# Reading the interface between a nanobody and a Legionellales UPF0102 protein

The starting design is a 124-residue nanobody that sits against a helix and the C-terminal tail of its target, the UPF0102 protein CL816_08640 from Legionellales. All structures and outcomes here come from computation, with no experiment behind them.

Target: MPSPRQDQGYYVEQQAKRFLKKKGFIYLSQHFQCRFGEIDLIMKDGDTLVFVEVRSRQLSSYSNALESISLNKQRKLIKAIHVYLHSHQLPHLTDCRIDIVGKDGSNKLYWIQNALEVQY

Starting nanobody: QVQLQESGGGLEQAGDSLRLSCAASGLTYDINYIGWFRQAPGKEREFVAYIVVELGLTYYTNSVKGRFTISRDNAKNTVYLQMNSLKPEDTAVYYCARLGRLRSRRSGSGTIYWGQGTQVTVSS

Modelled complex:
């Protein structure tokens, strides 16, 4: 486990993964990277493929879950999702969505389901 | 509206090469899947290849893998199918198509837009 002094983002990702597993999600992958962008966590909720953007808190209140994800970062995430789906030859009819999990200023997890649209 | 126009079909001998073109317009999605299908006489239309236009990612059916290459031009409004090592069984009408690929929240937006087709005939 990385120490809190070195990688708080990794720690929040592991908390998000455990939280979603307790909700019954199945873990598939993490840290998927390609030349267009990256995906923090990839989980499955029943038959739905869930791409999870994990937001970690910075010192002071820099982070704001929905407003902190710039349009450029959203486009990169969507591109990475298409690369992931292509690489895994998933069915054309596979349902998917994008969720956000992060920590607020009180160090509690928040979870926003269907936070962004996966465009076709 | 999405419009697709194929060109480049013709008569070739086995072992030769041929390149098909698909001019695409009206692509309003951020990510577009353009594919090629073919239909031989008396058979059902079958998938050949697709490209994710904006990303350059490609996928091929097994029977053409290693022989056919799908690509796009720099303006991303023309998709090509380069057909090498042609065989008589490649004889078909080739159709360009814009595919629906993903559903979010069960949108049901899987409409396929078809071109009119171009004939490819390969003789031995």
């Amino acid at each position: 486990m990385p120490s809190p002094r070195q990688d708080q983002g990794y720690y929040v990702e592991q908390q998000a993964k455990r939280f979603l597993k307790k909700k019954g999600f199945i873990y598939l992958s993490q840290h998927f990277q390609c030349r267009f962008g990256e995906i923090d966590l990839i989980m499955k909720d029943g038959d739905t493929l869930v791409f999870v953007e994990v937001r970690s808190r910075q010192l002071s209140s820099y982070s704001n879950a929905l407003e902190s994800i710039s349009l450029n970062k959203q486009r990169k995430l969507i591109k990475a999702i298409h690369v992931y789906l292509h690489s895994h030859q998933l069915p054309h009819l596979t349902d998917c969505r994008i969720d956000i999990v992060g920590k607020d200023g009180s160090n509690k997890l928040y979870w926003i389901q269907n936070a962004l649209e996966v465009q076709y | 509206q999405v419009q697709l126009q194929e060109s480049g079909g013709g008569l070739e001998q086995a072992g030769d090469s041929l390149r098909l073109s698909c001019a695409a317009s009206g692509l309003t999605y951020d990510i577009n899947y353009i594919g090629w299908f073919r239909q031989a006489p008396g058979k059902e239309r079958e998938f050949v290849a697709y490209i994710v236009v904006e990303l350059g990612l490609t996928y091929y059916t097994n029977s053409v893998k290693g022989r056919f290459t799908i690509s796009r031009d720099n303006a991303k409004n023309t998709v090509y199918l380069q057909m090498n090592s042609l065989k008589p069984e490649d004889t078909a009408v080739y159709y360009c198509a814009r595919l629906g690929r993903l559903r979010s929240r069960r949108s049901g937006s899987g409409t396929i837009y078809w071109g009119q087709g171009t004939q490819v005939t390969v003789s031995s």

Numbering runs sequentially along each chain, without an antibody scheme. In CDR1, Ile31 and Tyr33 rest on the target's His82, and Tyr29 on its terminal Tyr120. In CDR2, Leu55 lies against target Phe36 and Lys79, and Leu57 against Val83 and His86. CDR3's Leu102 touches target His82, Leu85 and Tyr120.

Each candidate is built from, and compared with, the best design so far, called the baseline.

## CDR1 and CDR3 around the tail

Should we expect G110P+T111P to boost binding? Yes, a boost is predicted. Neither CDR3 position had a steady contact before. Now Pro110 packs against target Tyr120, while Pro111 makes no lasting contact. The binder's Arg101 also gains contacts with target Leu85 and His92, and its Tyr59 moves from Gln89 to Pro91. Prolines restrict the backbone, so the pair may hold the loop in a useful shape. Both enter the baseline.

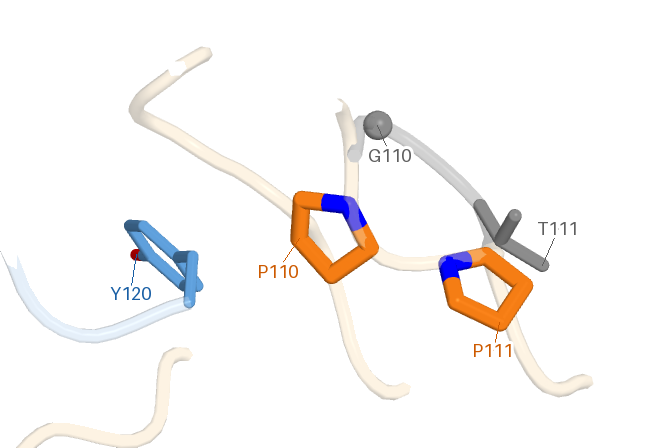
G110P+T111P near target Tyr120, with the old binder overlaid on the new pose: old side chains are gray, new ones orange and target residues blue. Each close-up shows one of several predicted models, with close polar atoms joined by dashes; the text goes by what most predictions agree on, which may be fewer bonds.

Is D30S+S104A harmful or helpful to the complex? Neither; it is modelled as roughly neutral. Binder position 30 trades packing on target Gln119 for packing and a backbone hydrogen bond with Tyr120. Ala104, lacking serine's hydroxyl, loses the hydrogen bond to target Glu117. Gains and losses may cancel, and the baseline stands.

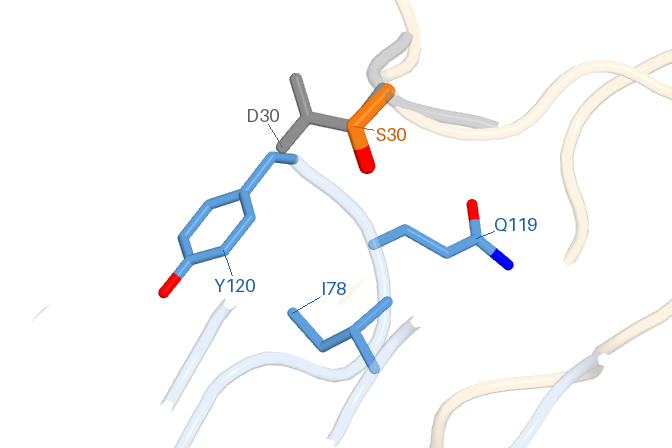
D30S with target Ile78, Gln119 and Tyr120.

R101D+R103Y: keep or toss? Toss; predicted binding worsens. The binder's Arg101 hydrogen-bonded to the target backbone at Leu85, Leu90, His92 and Thr94, while Arg103 paired with the strand at Thr94 and Cys96 and formed a salt bridge with Asp95. The replacements only pack, and the pose shifts. Removing positive charge probably suits neither the backbone oxygens nor the acidic Asp95.

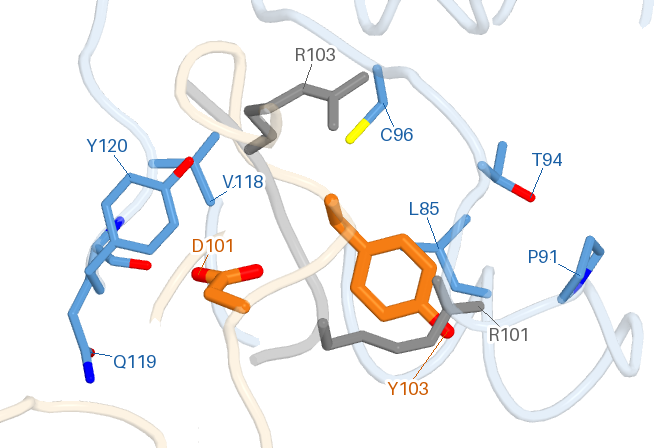
R101D+R103Y near target Leu85, Thr94, Cys96 and Gln119, with the old binder overlaid on the new pose.

## The helix face and its neighbors

Is Y33L an improvement over the baseline? No, it is predicted to be a big step backward. The binder's Tyr33 both packed against and hydrogen-bonded to target His82; with leucine, no reliable pose emerges. This change comes alone, which suggests that hydrophobic bulk cannot replace the ring and hydroxyl.

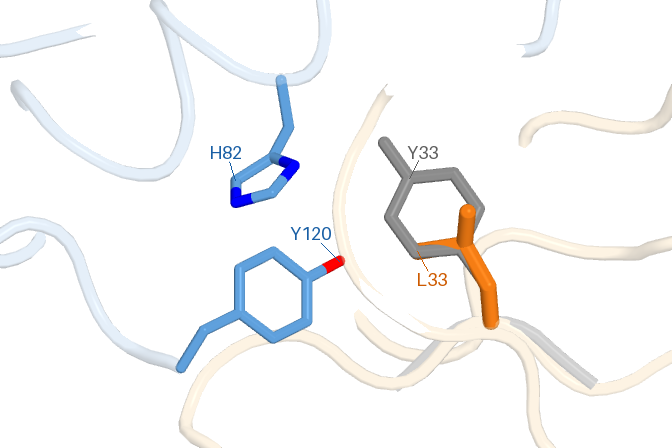
Y33L overlaid on the earlier pose, beside target His82 and Tyr120.

Does Y50I+R101K strengthen, weaken or preserve binding? It weakens it sharply, by this estimate. Binder Ile50 loses tyrosine's hydrogen bond to target His86 and its packing on Pro91. Lys101 keeps the charge, but abandons arginine's hydrogen bonds and rests on target Tyr120 in a shifted pose. Lysine may be unable to imitate arginine's broad, branching tip, though either change could be responsible.

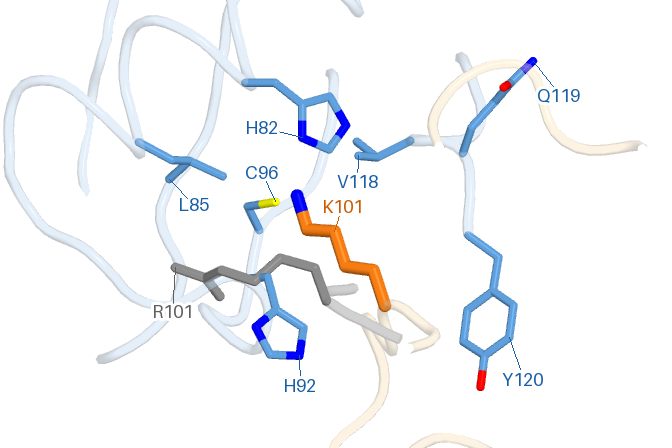
R101K near target Leu85, His92 and Tyr120, with the old binder overlaid on the new pose.

Does I31A+R103N reduce affinity? Yes, predicted affinity falls steeply. The complex no longer settles into a dependable arrangement. Alanine trims the binder side chain that lay on target His82, and asparagine cannot form Arg103's salt bridge with target Asp95. Both losses plausibly matter.

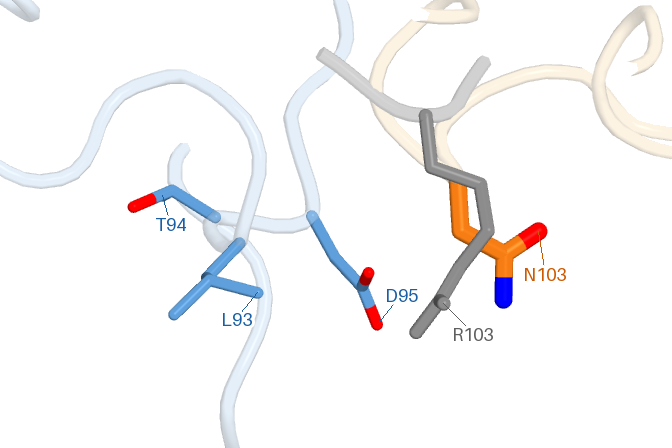
R103N with target Leu93, Thr94 and Asp95.

Should we expect L57Y+S104L to boost binding? No, expect a large decline. The binder's Leu57 fitted against target Val83 and His86, and Ser104 hydrogen-bonded to Glu117, but the candidate has no convincing pose. Tyrosine may crowd the helix, while leucine offers the glutamate no polar partner.

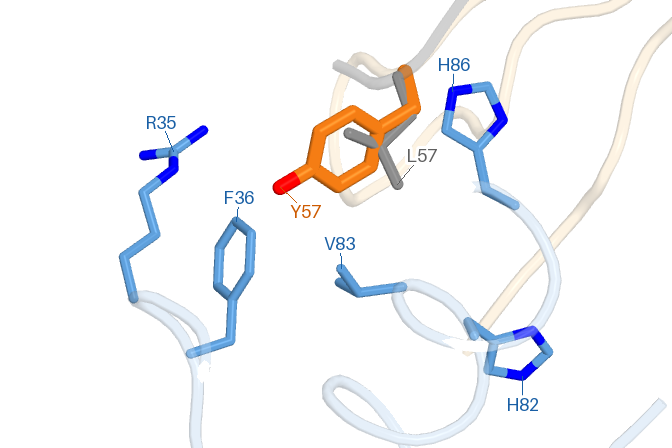
L57Y with target Phe36, Val83 and His86.

Is L57P+S109R harmful or helpful? Harmful, in the prediction. Binder Pro57 still touches target His86 but lets go of Val83, perhaps because it lacks leucine's reach. Arg109 packs on target Leu93, which serine only grazed, yet the binder's Arg101 loses packing on Leu85 and His92. The new contacts apparently do not compensate.

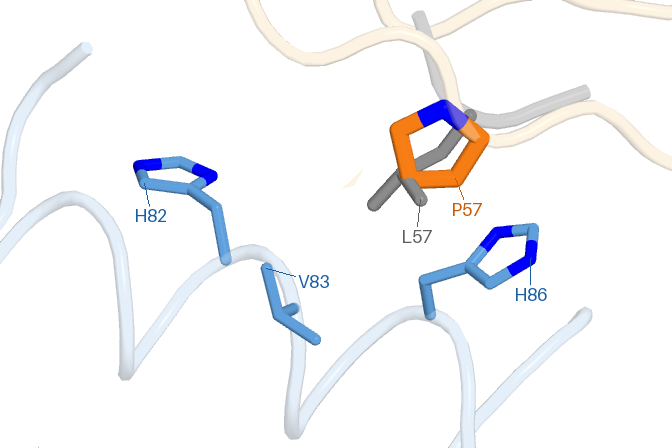
L57P with target His82, Val83 and His86.

## CDR3 along the strand and tail

S107F: keep or toss? Toss; modelled binding worsens. Binder Ser107 hydrogen-bonded to target Glu117 and touched Tyr120, whereas phenylalanine merely leans on Glu117. Some of the binder's Arg101 contacts disappear too. A small hydroxyl seems a better neighbor for this carboxylate than a greasy ring.

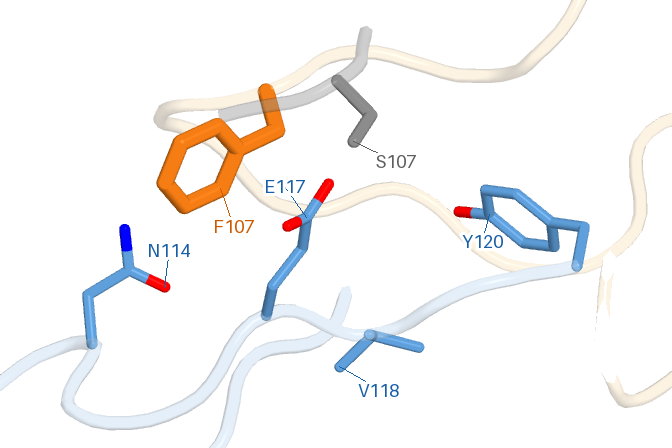
S107F with target Asn114, Glu117, Val118 and Tyr120.

Is G100S an improvement over the baseline? Yes, a predicted improvement. Its own contacts hardly explain why: glycine brushed target Leu93 and Tyr120, and serine brushes Leu93 and Gln119. Farther along, binder Arg105 gains a backbone hydrogen bond with target Cys96, although Arg101 loses packing on His92. Serine may steady the loop against the strand. It joins the baseline.

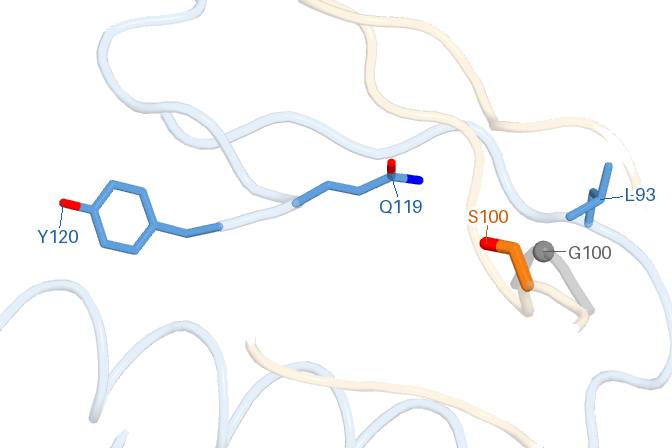
G100S with target Leu93, Gln119 and Tyr120.

Does R103P+P110R strengthen, weaken or preserve binding? It weakens it greatly, by this estimate. Binder Pro103 loses arginine's salt bridge to target Asp95 and its backbone bonds to Thr94 and Cys96. Proline has no backbone NH to donate, a likely obstacle to strand pairing. Arg110 finds no steady partner where proline grazed target Gln119, and binder Leu102 comes away from His82 and Leu85.

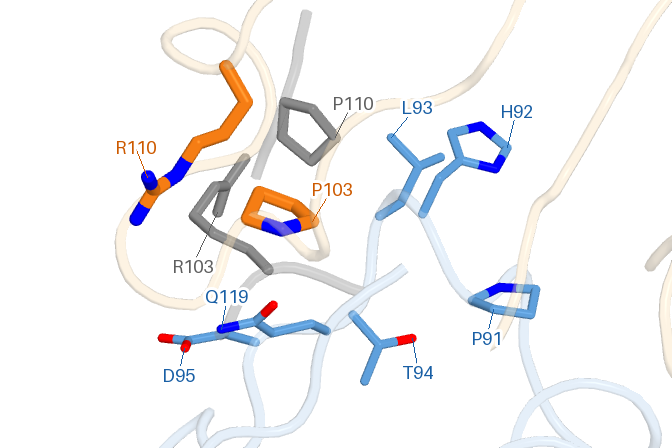
R103P+P110R with target Leu93, Thr94, Asp95 and Gln119.

Does L99R reduce affinity? Yes, computed affinity drops heavily. The binder's Leu99 had no steady target contact, yet arginine leaves the complex without a credible pose. Contacts cannot explain this; perhaps the leucine supports CDR3 from within, where a long charged side chain is disruptive.

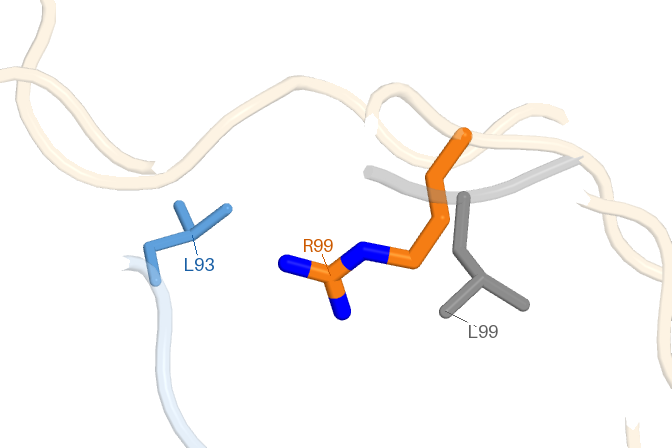
L99R overlaid on the earlier pose, near target Leu93.

Should we expect Y33Q+L102A to boost binding? No, expect a severe decline. No trustworthy pose remains. Binder Leu102 filled a largely hydrophobic patch formed by target His82, Leu85, Cys96, Val118 and Gln119, which alanine is probably too small to cover. Glutamine also removes Tyr33's ring from target His82, and since Y33L alone was so costly, we cannot single out Ala102.

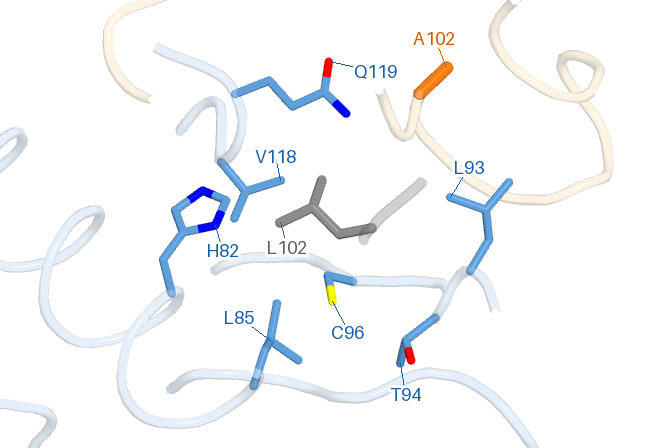
L102A overlaid on the earlier pose, among target His82, Leu85, Cys96 and Val118.

Is R101G+R105G harmful or helpful? Very harmful, as modelled. Binder Arg101 bonded to the target backbone at Leu85, Leu90 and Thr94; Arg105 packed on Thr48 and Arg97 and paired with Cys96. The glycines make only glancing contacts, and binder Ser104 loses its bond to Glu117. Added flexibility may compound the loss of the side chains.

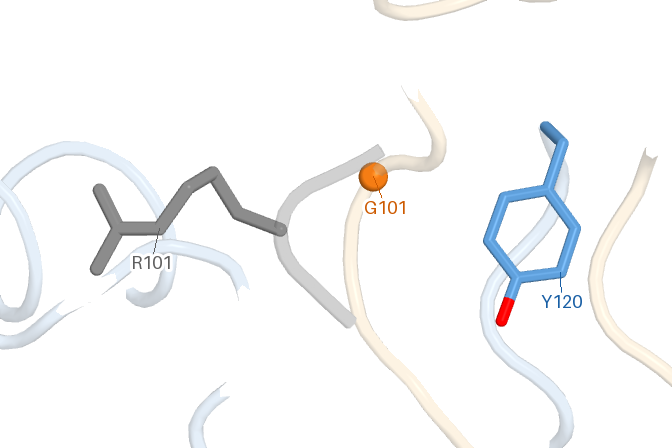
R101G near target Tyr120, with the old binder overlaid on the new pose.

## Around His86 and the strand edge

T58N: keep or toss? Either; predicted binding is about the same. Threonine and asparagine at this CDR2 position both just skim target His86, so there seems little to gain or lose. The baseline keeps threonine.

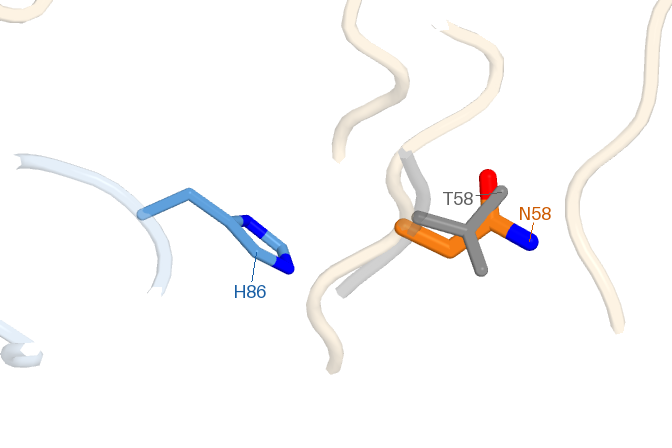
T58N beside target His86.

Is L57I+P110L an improvement over the baseline? No, it is a predicted step backward. Binder Ile57 preserves the packing on target Val83 and His86, and Leu110 reaches Tyr120 where proline skimmed Gln119. But the binder's Tyr50, Ser104 and Arg105 lose hydrogen bonds to His86, Glu117 and Cys96, respectively. Altered branching or a looser loop could be the cause.

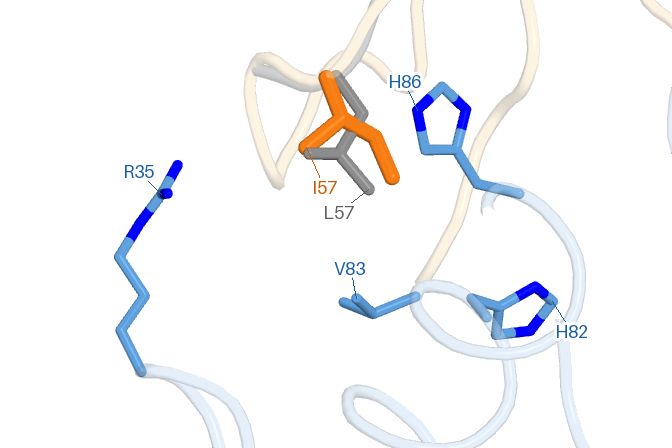
L57I with target His82, Val83 and His86.

Does Y50F+S109G strengthen, weaken or preserve binding? It weakens it substantially, by this estimate. The candidate yields no well-defined pose. Phenylalanine keeps the ring of binder Tyr50 but lacks the hydroxyl for bonding to target His86. Ser109 only brushed target Leu93 and Gln119, but glycine could loosen CDR3, so the hydroxyl's importance remains an inference.

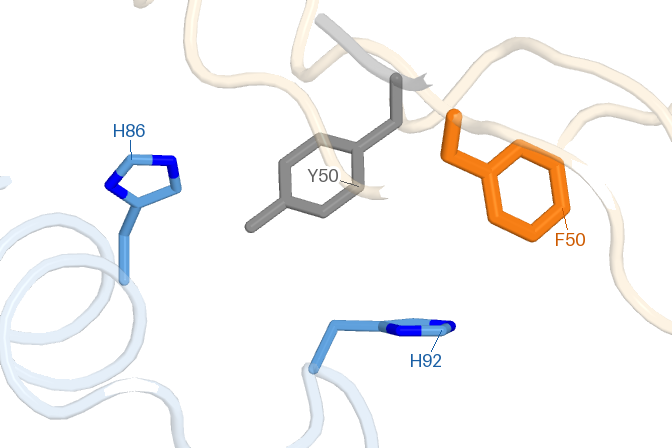
Y50F with target His86 and His92.

Does T58R+R105K reduce affinity? No, predicted affinity increases. Binder Arg58 skims target His86 just as threonine did. Lys105 retains the packing on target Thr48 and Arg97 and the backbone bond to Cys96, without the close like-charge approach that Arg105 made to Arg97. Eased repulsion is a plausible explanation, but neither change is tested alone. Both are carried forward.

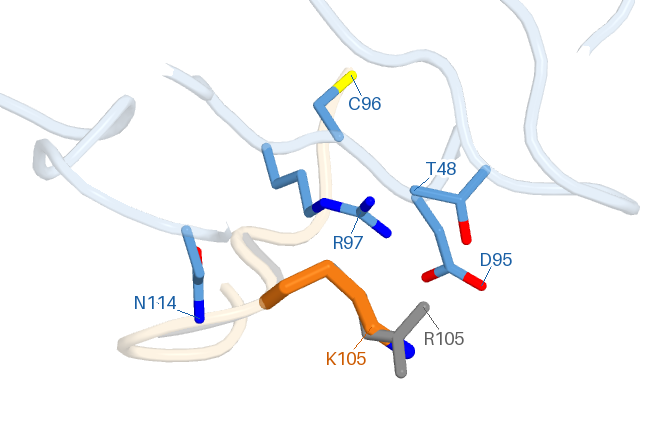
R105K with target Thr48, Cys96 and Arg97.

## What this target wants from a binder

The best design combines T58R+G100S+R105K+G110P+T111P. It is predicted to bind far better than the start, with a confidently modelled interface.

Final nanobody: QVQLQESGGGLEQAGDSLRLSCAASGLTYDINYIGWFRQAPGKEREFVAYIVVELGLRYYTNSVKGRFTISRDNAKNTVYLQMNSLKPEDTAVYYCARLSRLRSKRSGSPPIYWGQGTQVTVSS

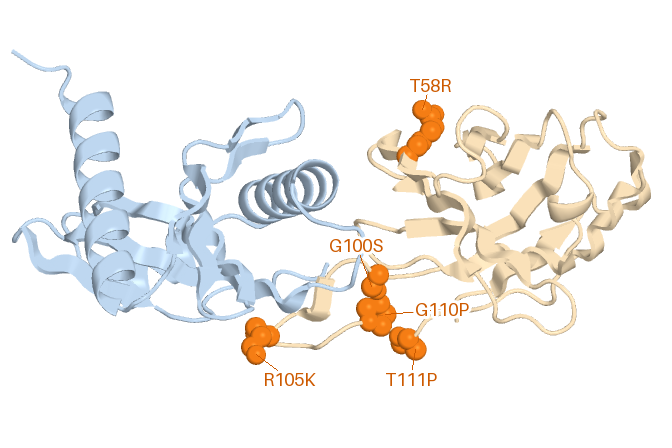
The final complex, with the target pale blue, the binder pale orange and side chains that differ from the start as orange spheres.

On the target's helix, the predictions favor binder Tyr33 against His82, Tyr50 hydrogen-bonded to His86, and aliphatic packing from Ile31, Leu55, Leu57 and Leu102. Along the target's strand and preceding loop, they favor binder Arg101 reaching backbone oxygens, Arg103 pairing with Asp95, and backbone bonds to Thr94 and Cys96, with lysine at binder position 105 beside Arg97. Target Glu117 appears to prefer small hydroxyl partners at binder positions 104 and 107. Within CDR3, Ser100 and the proline pair at 110 and 111 are favored, possibly for shaping the loop.

Many of these preferences rest on paired changes. The clearest predicted warnings come from single ones: avoid leucine in place of binder Tyr33, a bulky ring at 107, and arginine at 99, even though that position makes no steady contact with the target.